Designing a minibinder for Lom63

The target is Lom63, from Actinomycetes: MPPITLRELELLMRQYVWDGDWQSFEHAPDQPFDELGYDSLALLETHSRIKRDYGVLISEDDLERVHTPRALVDFINDHLGS

The starting minibinder is: MSRLSEREIRREFREFFEKSLETYRRRLRSLGDPHADEYLEAFLARFRALRAELKEEIRRRRREAA

Predicted complex (target, then binder):
Amino acid sequence: MPPITLRELELLMRQYVWDGDWQSFEHAPDQPFDELGYDSLALLETHSRIKRDYGVLISEDDLERVHTPRALVDFINDHLGS
Amino acid sequence: MSRLSEREIRREFREFFEKSLETYRRRLRSLGDPHADEYLEAFLARFRALRAELKEEIRRRRREAA
Repeated sequence: MPPITLRELELLMRQYVWDGDWQSFEHAPDQPFDELGYDSLALLETHSRIKRDYGVLISEDDLERVHTPRALVDFINDHLGS
Repeated sequence: MSRLSEREIRREFREFFEKSLETYRRRLRSLGDPHADEYLEAFLARFRALRAELKEEIRRRRREAA
């Protein structure tokens, strides 16, 4: 399974936000999701999609470690077994 | 007529969802129900639908303001 990229995560997550509210991860990969326009529903939708598409489970205990785009990309790729 | 603004709609939706989710998870966790994941997915589907309705209302308002 190839690793997910920051751009692929952005394309996935922006479908879960209010129209016109998303910000690109490219120039803000270490900024918290809520500052980029992604609320907790968007995050839960994303986590459900990641489980389905990549087989990676993001538990409630993992949430503090995946608050930014970079941290989430790294978490997913670290758990792919690739 | 005292309609919520776009910003207030977003804020009220977020607060309602987060409070509802917190309550829902706490109750399901205390029950230990083996079907908790299925219930969570149904819960999310309801809020996904509500957000879609609110997004369409906001789009309609933006078209009227243009």

All structures and binding verdicts here come from computation, and none has been measured.

1. The first trial is L44N, in the binder's second helix, where the leucine rests against the target's own L44. The replacement is predicted to be damaging. The model finds no reliable placement for the variant, perhaps because a small polar amide is a poor partner for a hydrophobic side chain. The starting design remains the reference, the best so far and the basis for the next trial.

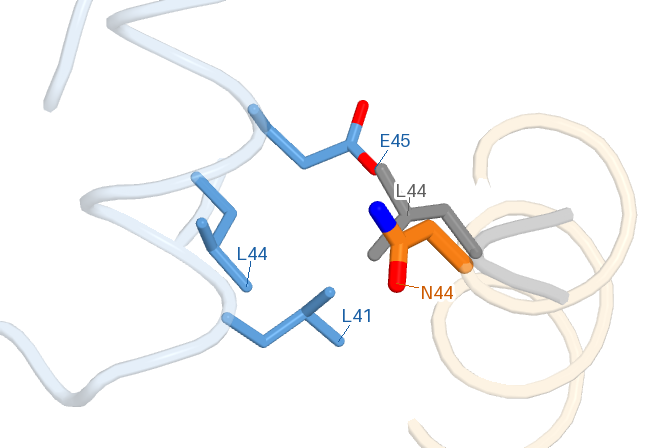
Binder L44N near target L41, L44 and E45, with the old side chain in gray, the new one in orange and target residues in blue. These views use one predicted model apiece and draw its polar contacts as dashes; the text follows the consensus of the predictions, so the two can differ.

2. R10L changes a first-helix arginine that lies against target W18 and forms a salt bridge with target D21. By the model, this variant is far less likely to bind. Its docking is too uncertain to read contacts from, but leucine cannot pair with an aspartate, and the lost charge is a plausible cause.

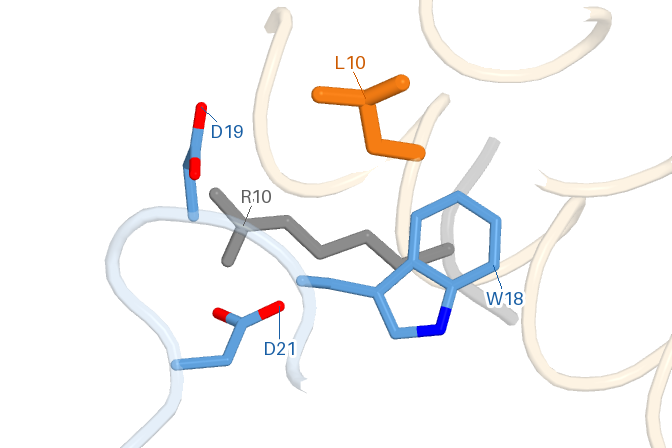
Binder R10L near target W18, D19 and D21.

3. Further along the first helix, E18Q replaces a glutamate that hydrogen bonds to target S40. This is predicted to boost binding, and it becomes the reference. Glutamine keeps the hydrogen bond, while binder F47 now packs against target L41. A neutral amide may sit more comfortably than an acid beside this negatively charged target.

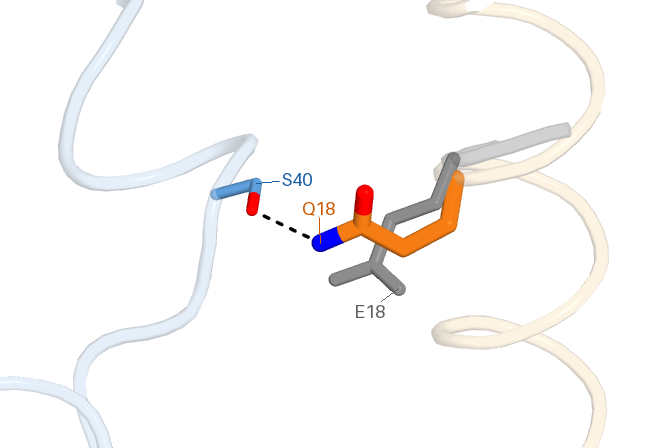
Binder E18Q beside target S40.

4. R10K/R14E/L40Y alters both helices. Binder R10 contacts target W18 and forms a salt bridge with D21, binder R14 grazes target D39, and binder L40 has no consistent partner. The combination is superior by the score and is carried forward. K10 preserves the arginine's contacts, Y40 brushes target L44, and E14 hydrogen bonds to the side chain and backbone of target S40, although it brings a like charge near D39. Binder L44 and R51 lose their packing against target L44 and Y16, respectively. The new hydrogen bonds may outweigh these costs, but no single replacement can be credited.

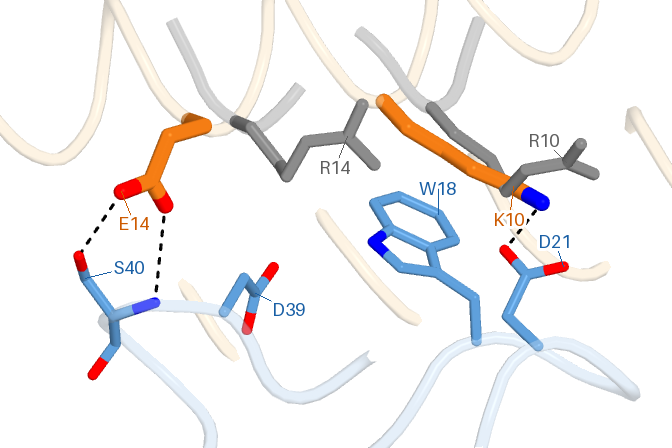
Binder R10K and R14E with target W18, D21, D39 and S40.

5. L54D puts an aspartate in the second helix, where leucine packs against target W18. A large loss of binding is predicted, so the reference stands. No dependable complex emerges, probably because pressing a carboxylate against the tryptophan ring sacrifices both hydrophobic contact and the charge's access to water.

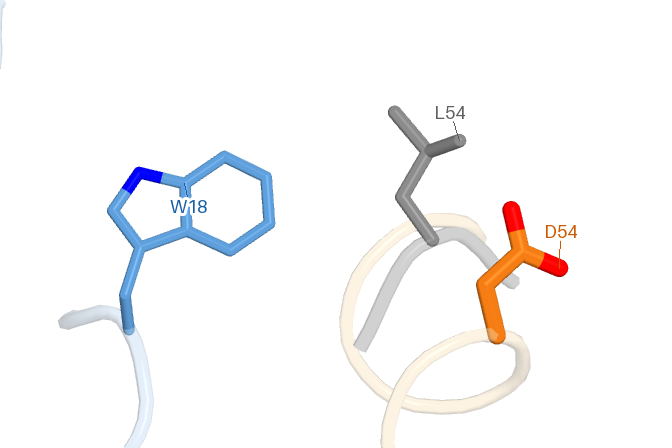
Binder L54D, overlaid on the reference pose, beside target W18.

6. Next door, K55R replaces a lysine that touches target W18, forms a salt bridge with D19 and hydrogen bonds to the backbone of V17. The variant is inferior by the score and is dropped. Arginine keeps the packing and salt bridge but misses the backbone bond, suggesting that lysine's compact tip fits this target loop better.

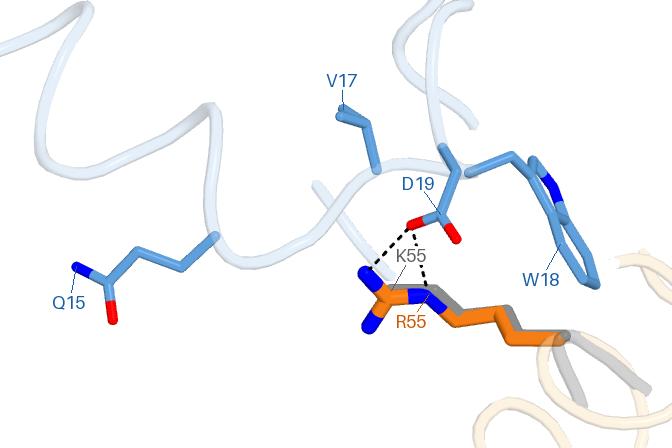
Binder K55R near target Q15, V17, W18 and D19.

7. R51K makes the opposite exchange. This second-helix arginine hydrogen bonds to the backbone of target Y16, packs against W18 and L41, and forms a salt bridge with D39. Lysine is predicted to be tolerated, with no real gain, so the reference keeps R51. The same contacts survive, though binder E41 loses a hydrogen bond to target S48. In this setting, either long, positive side chain seems adequate.

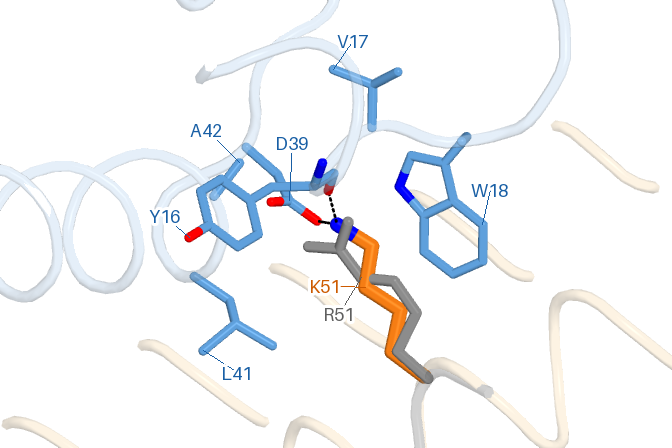
Binder R51K among target Y16, V17, W18, D39, L41 and A42.

8. I58V shortens a second-helix side chain that lies against target W18. The model rates the variant less likely to bind, and I58 stays. Valine only just reaches the ring, which probably explains the loss. Binder R51 gains packing against target Y16 and binder R62 a hydrogen bond to the backbone of target D19, apparently without making up the difference.

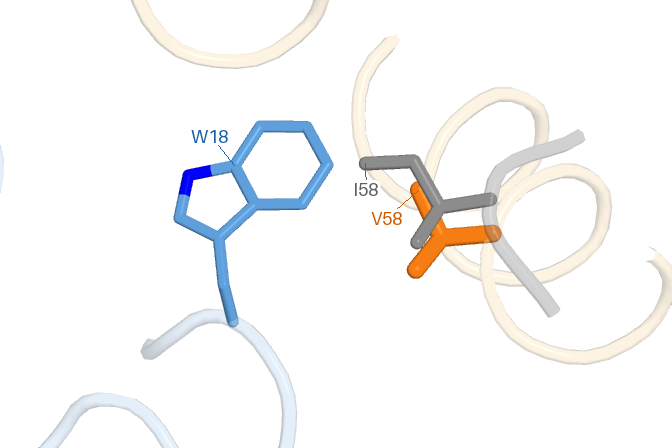
Binder I58V beside target W18.

9. Y40M revisits the binder tyrosine that brushes target L44. The replacement is predicted to be advantageous and joins the reference. Methionine packs against that leucine, and binder L44 regains its contact there too, although binder E22 now lies near the like-charged target E60. A flexible, nonpolar chain probably settles into this patch more readily than a rigid ring.

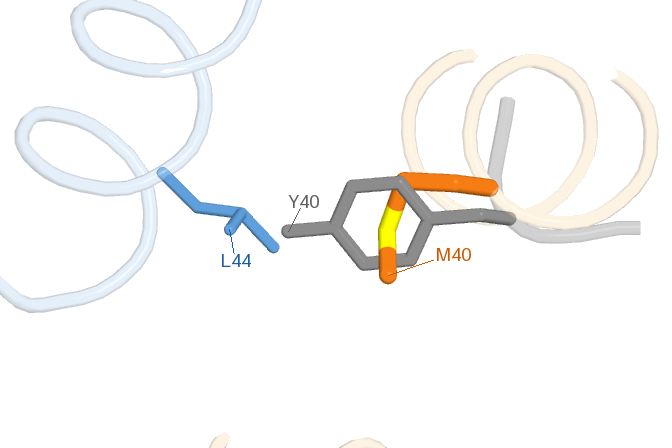
Binder Y40M beside target L44.

10. F17Y/R25H/K55W changes binder F17, which lies across target S40, L41 and L44; binder R25, which rests on target E60; and binder K55, with its contacts to target V17, W18 and D19. Together they are predicted to diminish binding sharply, and none is kept. Y17 no longer touches target L44, and neither do binder L21 and M40. H25 stays against target E60 and adds a hydrogen bond, while binder E22 is no longer near that acid. W55 packs against target W18 and D19 without the lysine's salt bridge or backbone bond. Both the thinner hydrophobic packing and the lost lysine could matter, and this trial cannot separate them.

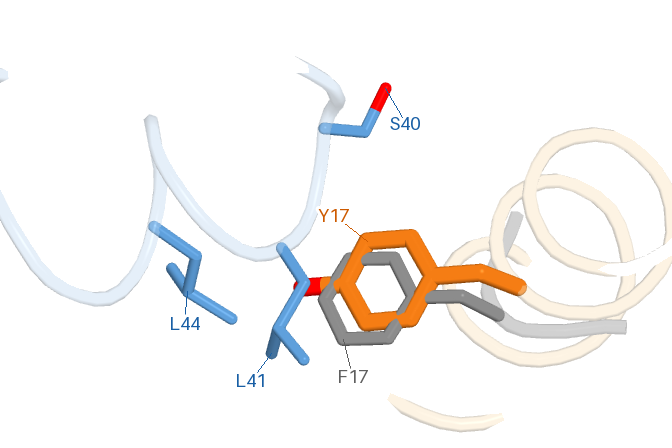
Binder F17Y with target S40, L41 and L44.

11. R51K returns, now alongside M40, with the arginine still contacting target Y16, W18, D39 and L41. This time it is predicted to be damaging, and R51 stays. Lysine again keeps those contacts, but binder M40 loses its packing against target L44, and binder E22 is no longer close to target E60. The local chemistry does not explain the different verdict; a small shift in pose may cost the contact that methionine had added.

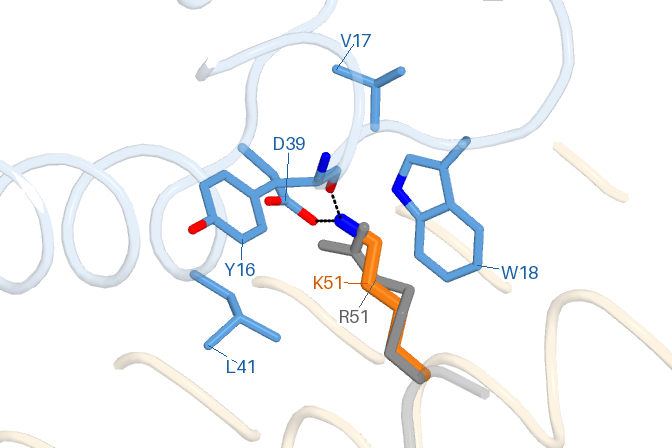
Binder R51K with target Y16, V17, W18, D39 and L41.

12. A36P replaces an alanine at the start of the second helix that has no regular target contact. The score is essentially unchanged, as is the reference. Proline makes no steady contact either, and helices often accept it in their first turn.

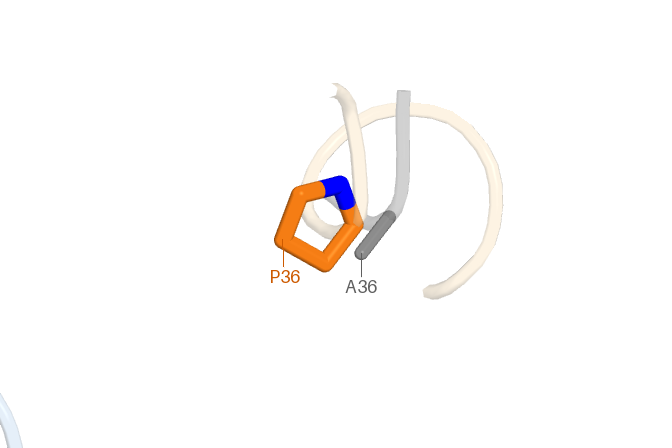
Binder A36P, with no target residue close enough to show.

13. L44Y enlarges the binder leucine that now packs against target L44 and E45. The result is far inferior by the score and is discarded. Tyrosine contacts target L41 instead. Binder R25 and E22 part from target E60, and binder D37 loses a salt bridge with target K51. The bulky ring seems to disturb the wider fit. Taken with L44N, this suggests that the site suits a medium-sized hydrophobic residue.

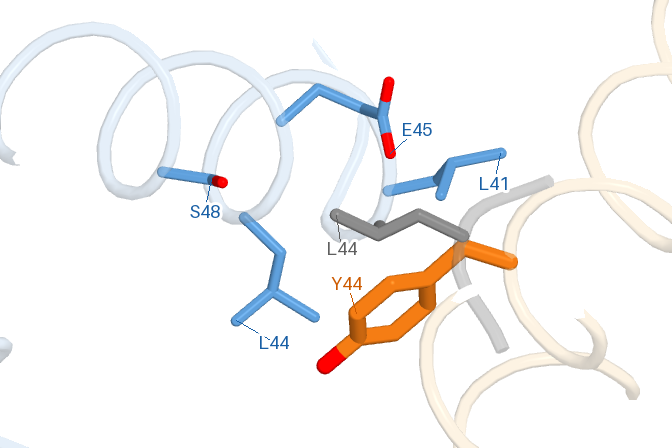
Binder L44Y near target L41, L44, E45 and S48.

14. E12G removes a first-helix side chain with no lasting target contact. It is predicted to be tolerated, but brings no clear gain and is not adopted. Glycine also stays clear of the target, which likely explains the indifference. The like-charge approach of binder E22 to target E60 disappears without evident benefit.

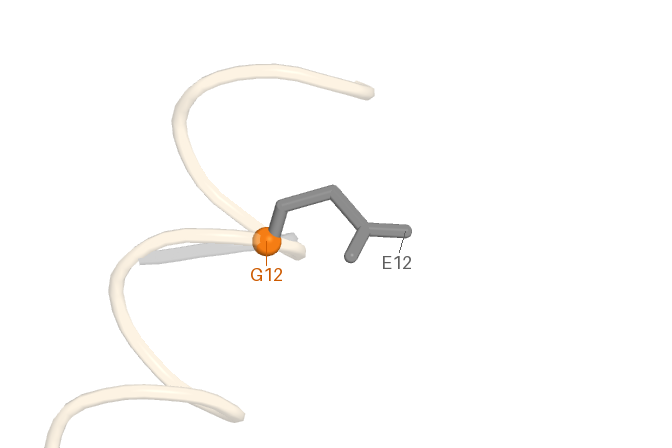
Binder E12G, with no target residue within drawing range.

15. H35D changes a histidine in the loop between the binder's helices, where it has no stable target partner. By the model, the variant is about as likely to bind as the reference, which is retained. Aspartate finds no partner either, so the added charge probably lies too far away to matter.

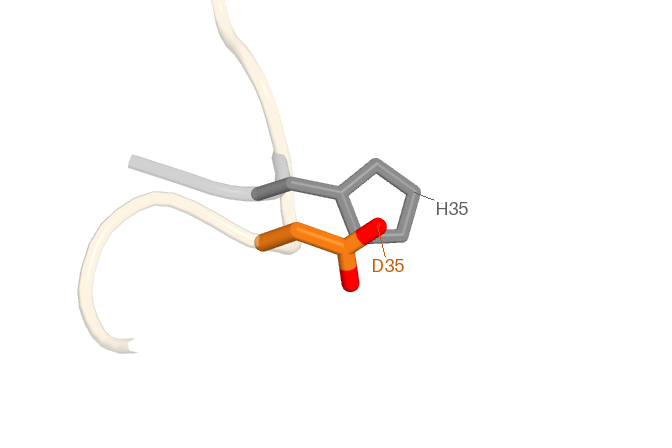
Binder H35D, with no target residue near enough to draw.

16. E41S shortens a second-helix glutamate that has no persistent target contact in the current reference. The predicted effect is neutral, and E41 stays. Serine forms no steady contact, and the glutamate's earlier hydrogen bond to target S48 appears to have been dispensable.

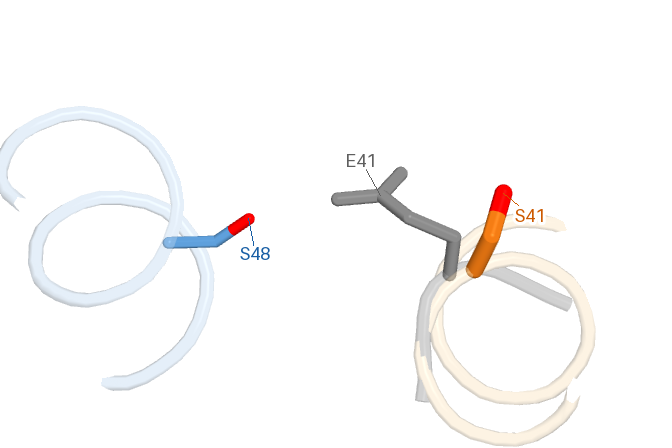
Binder E41S near target S48.

The best design overall is the one from trial 9, which carries R10K/R14E/E18Q/L40M relative to the start. It is far more likely to bind, by the model, and its interface is predicted with confidence.

Its sequence is: MSRLSEREIKREFEEFFQKSLETYRRRLRSLGDPHADEYMEAFLARFRALRAELKEEIRRRRREAA

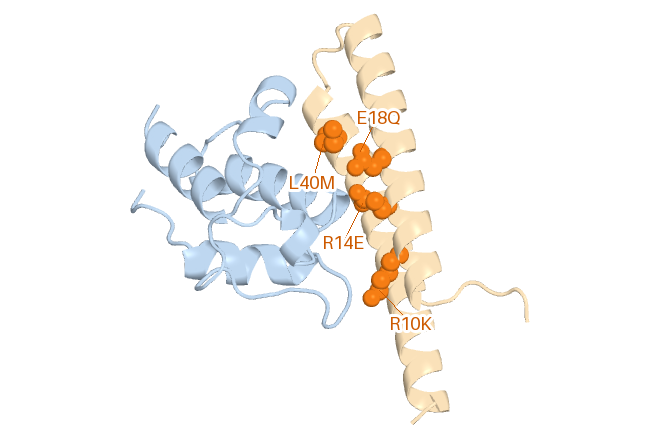
The final complex, with the target in pale blue, the binder in pale orange and side chains that differ from the start as orange spheres.

The predictions favor a binder that covers two hydrophobic areas of Lom63. Target W18 is enclosed by binder F13, L54 and I58, together with the long stems of K10, R51 and K55. Target L41 and L44 are covered chiefly by binder F13, F17, L21, M40, L44 and F47. Nonpolar side chains of well-matched size do best: methionine over tyrosine at binder position 40, leucine at 44 and 54, and isoleucine over valine at 58.

Around these areas, the model favors positive charges facing the target's acids: binder K10 at D21, R51 at D39 and K55 at D19. Lysine is preferred at 55, and arginine is the safer choice at 51. Binder R29, R48 and R59 also form salt bridges, as does binder D37 with target K51, though none was varied. Target S40 takes hydrogen bonds from binder Q18 and E14, with only the glutamine tested alone.

The predictions argue against polar or charged residues in the hydrophobic contacts, a bulky ring at binder position 44, a shorter side chain at 58, and leucine in place of the positive charge at 10. Binder positions 12, 35, 36 and 41 accept the replacements tried, but offer no predicted gain.